User: A tryptophan stands out in this site on an ASCH domain-containing protein from Actinomycetes. How do mutations in an antibody Fv affect the interface?

Target: MSVAFTEAAVLNRSKTVTRRKGWWEDRRGRRILTRGTRLTLCRKVMGRKPGEPLVRLCDVEVISVRREPLAAVMGPYTITPAGKVIWTELVAEGFPDLEPMEFMRRYFIDPQGIELADDVTRIEWRYLEEARR

Starting Fv: VH: DVQLQESGPSLVKPSQTLSLTCSVTGDSITNSGWSWIRKFPGNRLEYMGYVRYKGFTSYNPSLKSRISITRDTSKNQYYLDLNSVTTEDTATYYCANLFKDYWGQGTLVTVSA VL: DIVLTQSPATLSVTPGNSVSLSCRASQSVLNFLHWYQQKSHESPRLLIKYAMFRTSGIPSRFSGSGSGTDFTLSINSVETEDFGMYFCQQLFSGNHTFGGGTKLEIK

Modelled complex:
């Protein structure tokens, strides 16, 4: 799975959620991801130049997968002692400093034509220990 | 300490193009959305449009035939061009980032013969 | 496109009393509605994000509620610095329209 926009958040393990237009079911209606599925997170899967290697960052295990409206990114929040609103879903996506509307427009609405009411696949994972060697 | 500053003419003749510049200091304009808003006499606010990531634009449909919002990331500036102005375009013009709550001081533009 | 109707247009209040300002959308904007205050000769100031979240530094006497089409800004115990214009704005569509405003004035 490609994480080109959030590599730093993957490397520091703060990214635990991604939302994708697909990844729900295959052409036969079977689920692509379920709890326990193992994924390798990569810098770049598609569009590599000839001879460019696949860069593997880490392995994760899927802990939940669901369909939800894109607007659900505005889920739970916390407030810092200084009064700053921290959007928990944006932190988990690896974009702690974006406003929710900026995140949704930049990565979903503008490039993909996904509207706020349209369903996306929310995928949550935990990080697996790196192999020692 | 982000600052937005509008600049341009305070007087424009009918049928001309109103051109304004917003200069942004303290933050880069590259990765956010940047808006123009105007306040008419009588205290009505109107959203005019914005330019955002990769130069995508979105405009108020009532203005779409006359408006252009552009940016120059190397100068950290973005621009408003409003064509074919009339006296009804007399307003205080604000540049703003509505996502981060940054506003300029506003500049009054009068359209008069 | 999405029209926001604010009512009342003018609200006269004695300091210390509480008020509610209404904003109604012509179609659902979910919770993508902001509230602004604008005093004479100042730029607009964001009070409430996403229907209910006070911006940093906004007094707790301001609160927002509602979702969908009907939204309310409440000011508990109005203070003299609260007089001015109040606007709602929706961010659901790409045309981030403002409401017509409510003028809060001293009675």
């Amino acid at each position: 799975m490609s994480v080109a926009f959030t590599e730093a958040a993957v490397l520091n393990r703060s990214k635990t959620v991604t939302r994708r237009k697909g990844w729900w079911e295959d052409r036969r209606g079977r689920r692509i991801l379920t709890r326990g599925t193992r994924l390798t997170l990569c810098r770049k899967v598609m569009g590599r130049k000839p001879g460019e290697p696949l860069v593997r960052l880490c392995d994760v295990e899927v802990i939940s997968v669901r369909r939800e409206p894109l607007a659900a990114v505005m889920g739970p929040y916390t407030i810092t002692p200084a009064g700053k609103v921290i959007w928990t879903e944006l932190v988990a996506e690896g974009f702690p400093d974006l406003e929710p509307m900026e995140f949704m427009r930049r990565y979903f609405i503008d490039p993909q034509g996904i509207e706020l009411a349209d369903d996306v696949t929310r995928i949550e994972w935990r990080y697996l220990e790196e192999a020692r060697r | 300490d982000v600052q937005l500053q509008e600049s341009g003419p305070s007087l424009v003749k009918p049928s001309q193009t109103l051109s304004l510049t917003c200069s942004v200091t303290g933050d880069s304009i590259t990765n956010s959305g940047w808006s123009w808003i105007r306040k008419f006499p009588g205290n009505r606010l109107e959203y005019m449009g914005y330019v955002r990531y990769k130069g995508f634009t979105s405009y108020n449909p009532s203005l779409k035939s006359r408006i252009s919002i552009t940016r120059d990331t190397s100068k950290n500036q973005y621009y408003l061009d409003l064509n074919s102005v009339t006296t009804e375009d007399t307003a205080t013009y604000y540049c703003a980032n509505l996502f981060k709550d940054y506003w300029g001081q506003g500049t009054l533009v009068t359209v008069s013969a | 496109d999405i029209v926001l109707t604010q009512s009342p247009a003018t609200l006269s209040v004695t300091p210390g009393n509480s008020v509610s300002l209404s904003c109604r959308a012509s179609q659902s904007v979910l919770n993508f509605l902001h509230w602004y205050q604008q005093k004479s000769h100042e730029s607009p100031r964001l009070l409430i994000k996403y229907a209910m979240f006070r911006t940093s530094g906004i007094p707790s006497r301001f609160s927002g509620s509602g979702s969908g089409t009907d939204f309310t800004l409440s000011i508990n115990s109005v203070e003299t610095e609260d007089f001015g214009m109040y606007f709602c704005q929706q961010l659901f569509s790409g045309n981030h329209t403002f409401g017509g405003g409510t003028k809060l004035e001293i009675k």

Expert: All structures and binding effects here are computed, not measured. Antibody residues are marked HC (heavy chain) or LC (light chain) and numbered sequentially along each; unmarked residues are the target's. Each mutant is built on, and compared with, the best design so far.

User: What does HC L98E do?

Expert: HC Leu98, in CDR-H3, has no steady target contact. Predicted binding hardly changes. The glutamate makes no steady contact either, which probably explains why, and it is not kept.

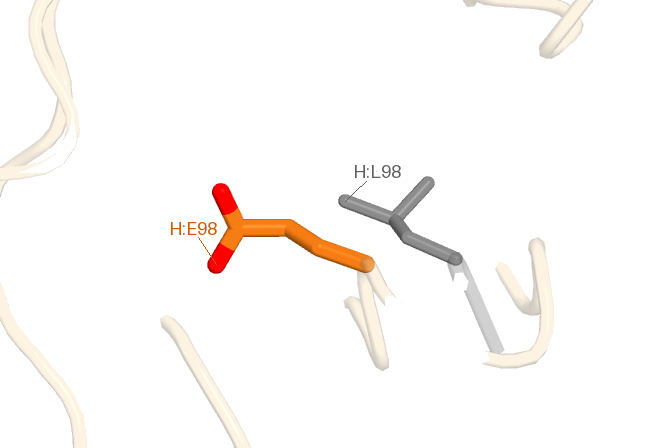
HC L98E, with no target residue near enough to draw; close-ups show old side chains gray, new ones orange and target residues blue. Each close-up shows one of several predicted models, with close polar atoms joined by dashes; a bond that most other predictions lack is treated as absent in the text.

User: And LC L91H?

Expert: LC Leu91, in CDR-L3, hydrogen-bonds to Arg105 through its backbone. The modelled interaction gets weaker, and no reliable pose emerges. A polar ring may be unwelcome near the hydrophobic Met101.

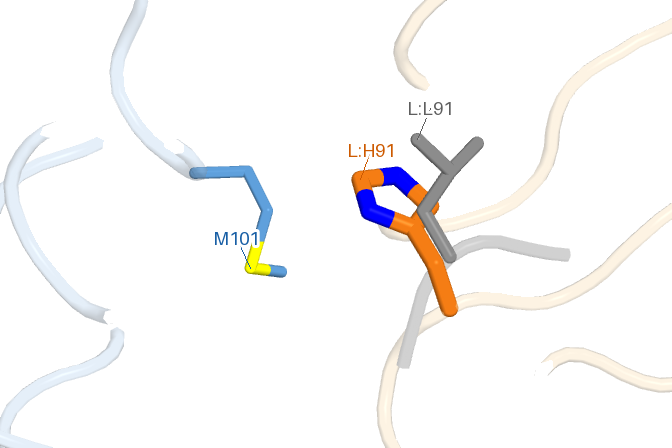
LC L91H beside Met101.

User: What about LC L30I?

Expert: LC Leu30, in CDR-L1, only grazes Ala71. Predicted binding stays about level. Isoleucine grazes it too, so this peripheral spot seems to accept either shape. Leucine stays.

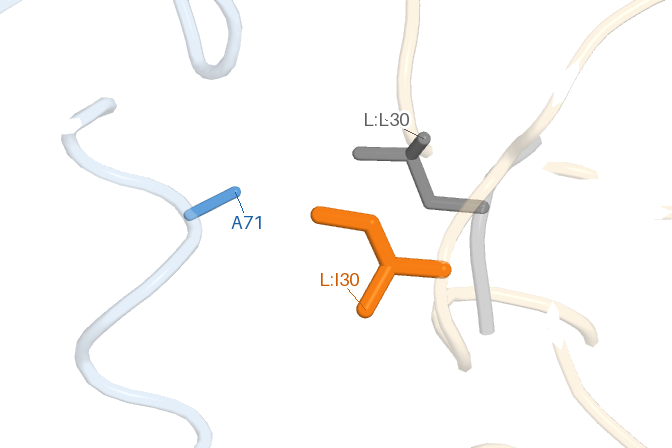
LC L30I beside Ala71.

User: How does LC F32I + K49N + Y50N fare?

Expert: LC Phe32 rests against Ala71, Met74, Met101, Met104 and Leu116, and framework LC Lys49 forms a salt bridge with Glu99. LC Tyr50 contacts Met74, Trp87 and Pro100 and hydrogen-bonds to the Met101 backbone. The mutant is predicted to weaken binding and has no trustworthy pose. Removing two rings and a charge pair together plausibly undermines this patch.

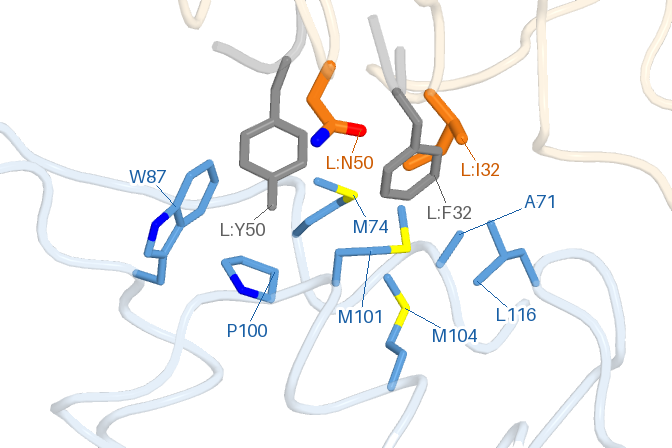
LC F32I and Y50N near Met74, Trp87, Met101 and Met104.

User: What happens with LC N31R + M52L?

Expert: LC Asn31 brushes Met74, and LC Met52, in CDR-L2, brushes Tyr77. The modelled interaction gets stronger, making this the best design so far. LC Arg31 lies against Met74, while LC Leu52 has no steady contact. Arginine's long aliphatic stem may help, though neither mutation is tested alone.

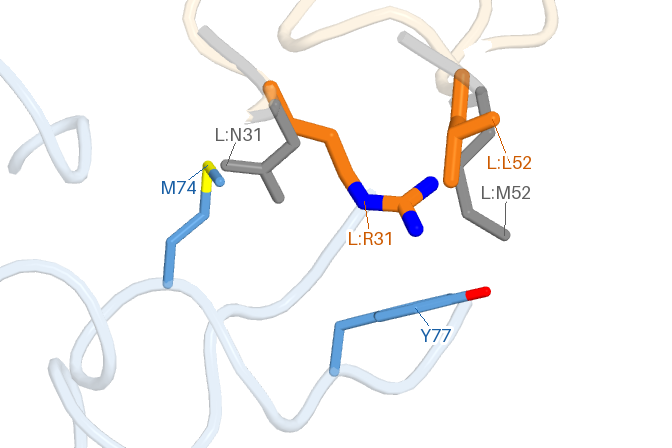
LC N31R and M52L with Met74 and Tyr77.

User: And HC S32R + G33R with LC H96Q?

Expert: In CDR-H1, HC Ser32 hydrogen-bonds to Glu102 and HC Gly33 has no steady contact; LC His96 hydrogen-bonds to Arg105. Predicted binding weakens. HC Arg33 reaches Ile109, but HC Arg32 sits near the like-charged Arg105 and LC Gln96 loses contact. Despite gains elsewhere, LC Tyr50 slips off Trp87 and Pro100. Repulsion and lost contacts may both contribute.

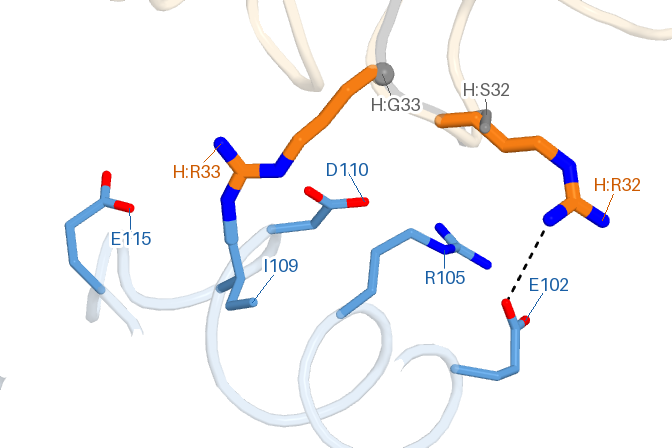
HC S32R and G33R near Glu102, Arg105 and Ile109, with the old binder laid onto the new pose.

User: What does HC R52N do?

Expert: HC Arg52, in CDR-H2, presses against Asp110 and forms a salt bridge with it. The modelled interaction gets much stronger, and the mutation is carried forward. HC Asn52 hydrogen-bonds to Asp110, and now HC Tyr50 does too. A compact amide may let both donors reach the carboxylate, while removing positive charge near Arg105 and Arg106.

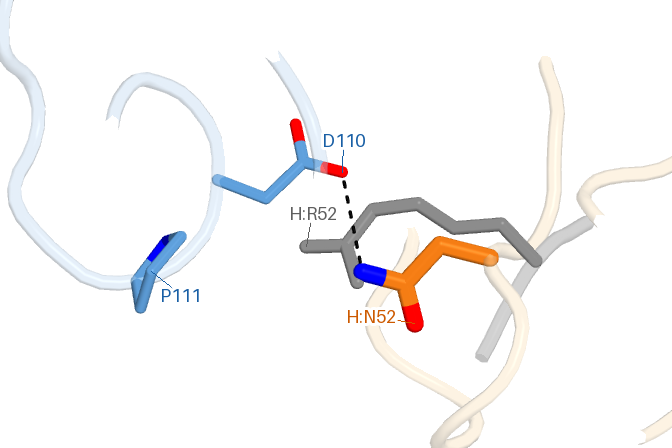
HC R52N with Asp110 and Pro111.

User: What about HC F99V with LC F92I?

Expert: HC Phe99 now covers Met101, Glu102 and Arg105, and LC Phe92 leans on Leu116. The pair is predicted to weaken binding sharply. LC Ile92 still meets Leu116, but HC Val99 retains only Glu102. Valine may be too short to reach Met101, although either mutation could be costly.

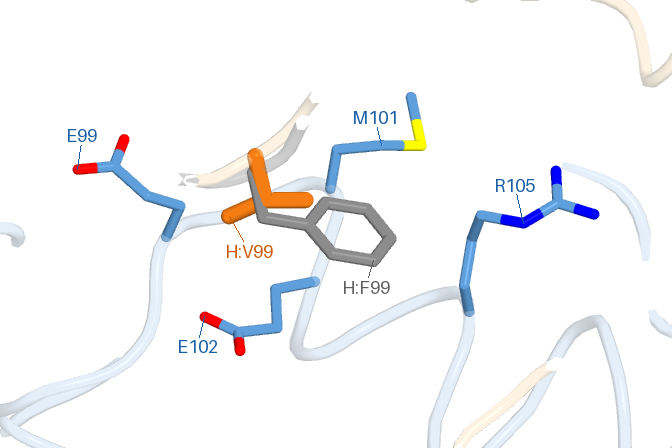
HC F99V among Glu99, Met101, Glu102 and Arg105.

User: How does HC N52Y + Y53G with LC L91P fare?

Expert: HC Asn52 bonds to Asp110, HC Tyr53 lies against Arg106, and LC Leu91 now contacts Met101. The modelled interaction gets far weaker. HC Tyr52 bonds to Arg106 instead, and HC Gly53 has no steady contact. LC Pro91 keeps Met101 and adds a backbone bond to Arg105, so the CDR-H2 losses seem the likelier cause.

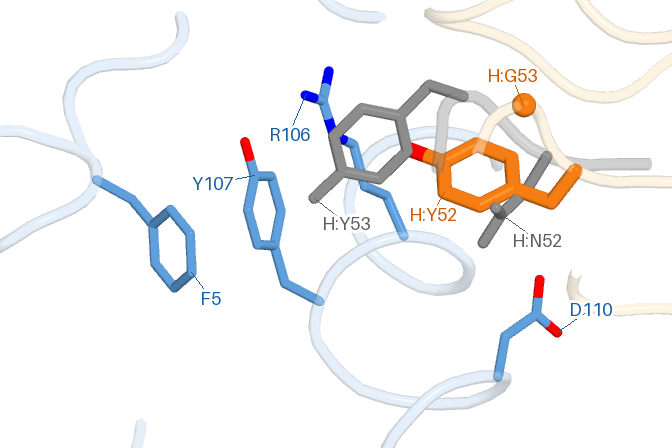
HC N52Y and Y53G near Arg106 and Asp110.

User: And HC S32K + F56I with LC R31E?

Expert: HC Ser32 bonds to Glu102, HC Phe56 skims Asp110, and LC Arg31 rests on Met74. Predicted binding becomes much weaker. HC Lys32 only grazes Glu102 despite their opposite charges, HC Ile56 loses contact, and LC Glu31 scarcely reaches Met74. LC Leu91 also leaves Met101. These losses probably add up.

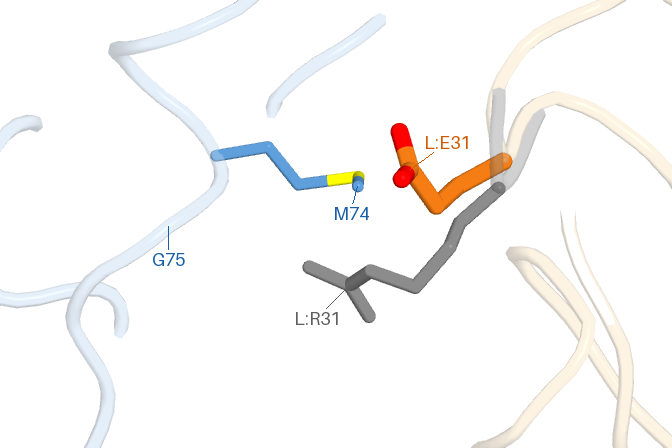
LC R31E beside Met74 and Gly75.

User: What happens with HC Y50Q and LC R31V + F92V?

Expert: HC Tyr50 both contacts and hydrogen-bonds to Arg105 and Asp110; LC Arg31 meets Met74, and LC Phe92 meets Leu116. The mutant is predicted to weaken binding greatly. HC Gln50 holds neither partner, and LC Val31 only brushes Met74. LC Val92 keeps Leu116, and new backbone bonds to Arg105 and Arg106 appear, but apparently cannot offset the losses.

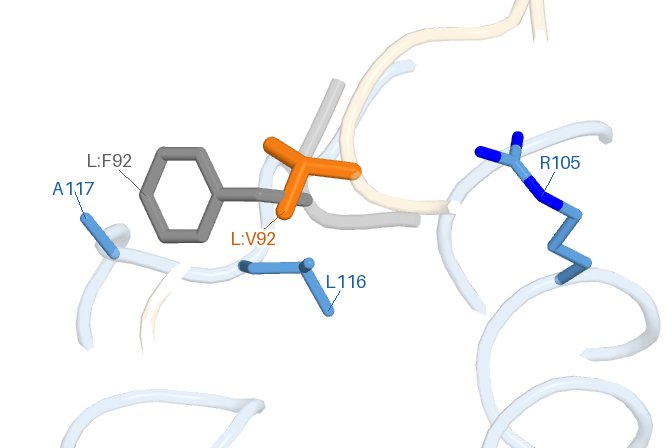
LC F92V with Arg105, Leu116 and Ala117.

User: What about HC N52Y + K54I?

Expert: HC Asn52 bonds to Asp110, while HC Lys54 skims Phe5. The modelled interaction gets much weaker. HC Tyr52 settles against Arg105 and Arg106 and bonds to the Glu102 backbone; HC Ile54 has no steady contact. Both mutants with this tyrosine give up the Asp110 bond, suggesting that it matters.

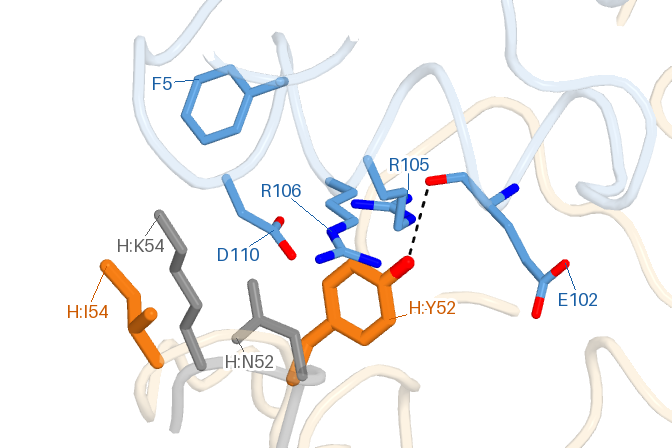
HC N52Y and K54I near Phe5, Glu102, Arg105, Arg106 and Asp110.

User: And HC L98E + F99L with LC G94R?

Expert: HC Leu98 has no steady contact, HC Phe99 covers Met101, Glu102 and Arg105, and the LC Gly94 backbone bonds to Arg105. This combination is predicted to strengthen binding and becomes the best design so far. HC Leu99 contacts Glu99 and, unlike valine, Met101. LC Arg94 reaches Ile109, though LC His96 loses its Arg105 bond. HC Glu98 remains out of contact and did little alone earlier, so the other mutations are likelier contributors.

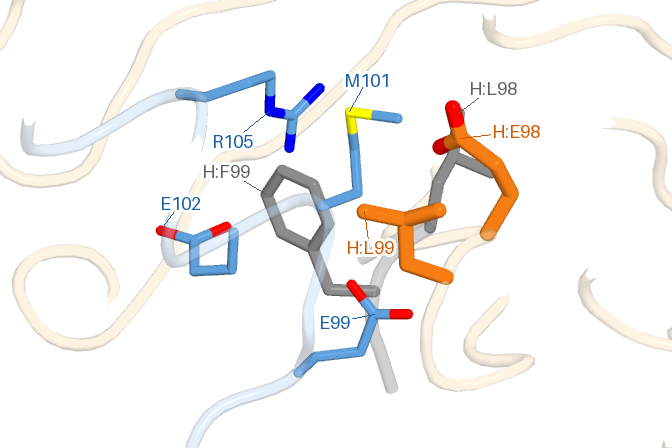
HC F99L and L98E near Glu99, Met101, Glu102 and Arg105.

User: How does HC N52G with LC F32R + R94E fare?

Expert: HC Asn52 bonds to Asp110, LC Phe32 fills the patch around Met74, Met101 and Met104, and LC Arg94 touches Ile109. Predicted binding weakens drastically, leaving no dependable pose. Putting a charge into that hydrophobic patch is plausibly costly, as is deleting the amide.

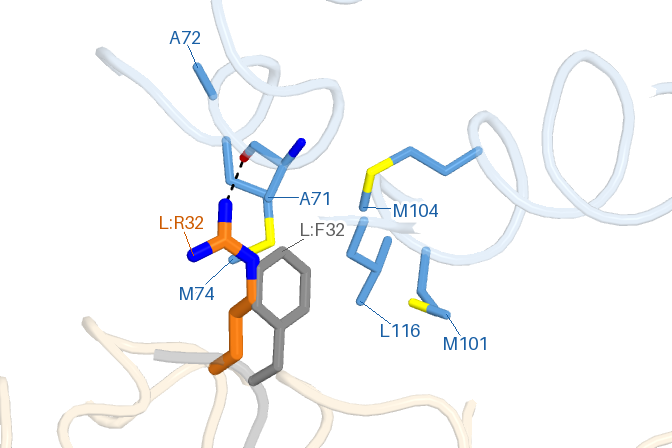
LC F32R among Ala71, Met74, Met101, Met104 and Leu116.

User: What does LC F32Y + L91W do?

Expert: LC Phe32 occupies that same patch, and LC Leu91 contacts Met101. The modelled interaction is essentially unchanged, so neither mutation is kept. LC Tyr32 preserves the ring's contacts and bonds to the Ala71 backbone, while LC Trp91 keeps Met101. Gains elsewhere may be balanced by losses, including LC Arg94 leaving Ile109.

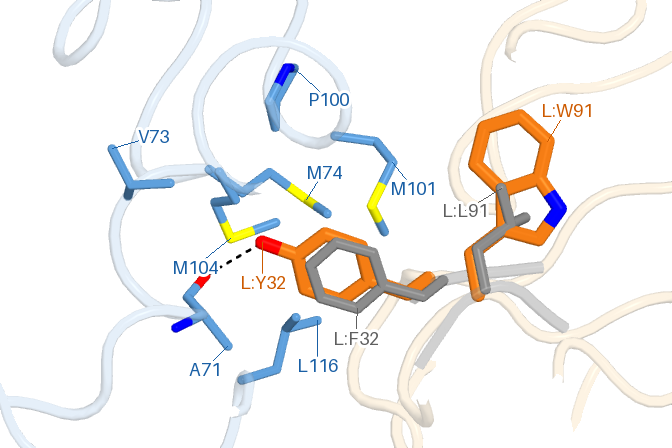
LC F32Y and L91W near Ala71, Met74, Met101 and Leu116.

User: Which design comes out best overall?

Expert: The one carrying HC R52N + L98E + F99L and LC N31R + M52L + G94R. It has a confidently modelled interface and far stronger predicted binding than the start.

Final Fv: VH: DVQLQESGPSLVKPSQTLSLTCSVTGDSITNSGWSWIRKFPGNRLEYMGYVNYKGFTSYNPSLKSRISITRDTSKNQYYLDLNSVTTEDTATYYCANELKDYWGQGTLVTVSA VL: DIVLTQSPATLSVTPGNSVSLSCRASQSVLRFLHWYQQKSHESPRLLIKYALFRTSGIPSRFSGSGSGTDFTLSINSVETEDFGMYFCQQLFSRNHTFGGGTKLEIK

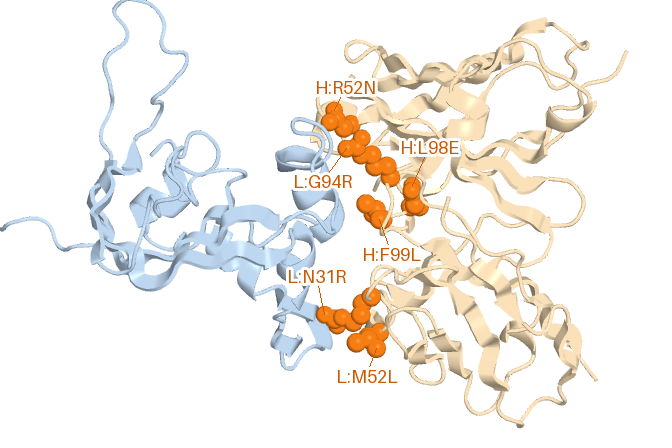
The final complex, target pale blue and binder pale orange, with side chains that differ from the start as orange spheres.

User: What does this target want from a binder?

Expert: The predictions favor aromatic rings over its hydrophobic face: LC Phe32 or Tyr32 on the methionine patch, and LC Tyr50 beside Trp87. LC Phe53, never varied, covers Tyr77, Val85 and Trp87, while LC Lys49 pairs with Glu99. Met101 appears to want hydrophobic neighbors with enough reach, such as leucines at HC 99 and LC 91.

On the polar side, the clearest preference is HC Asn52, sharing Asp110 with HC Tyr50, while HC Tyr53 lies against Arg106. Arginines at LC 31 and LC 94 appear useful at the edges, though each arrives alongside other mutations.

The predictions argue against histidine at LC 91 and a return to arginine at HC 52. From combined mutants only, they also discourage stripping the central rings, tyrosine or glycine at HC 52, valine at HC 99, and long positive side chains at HC 32, near Arg105.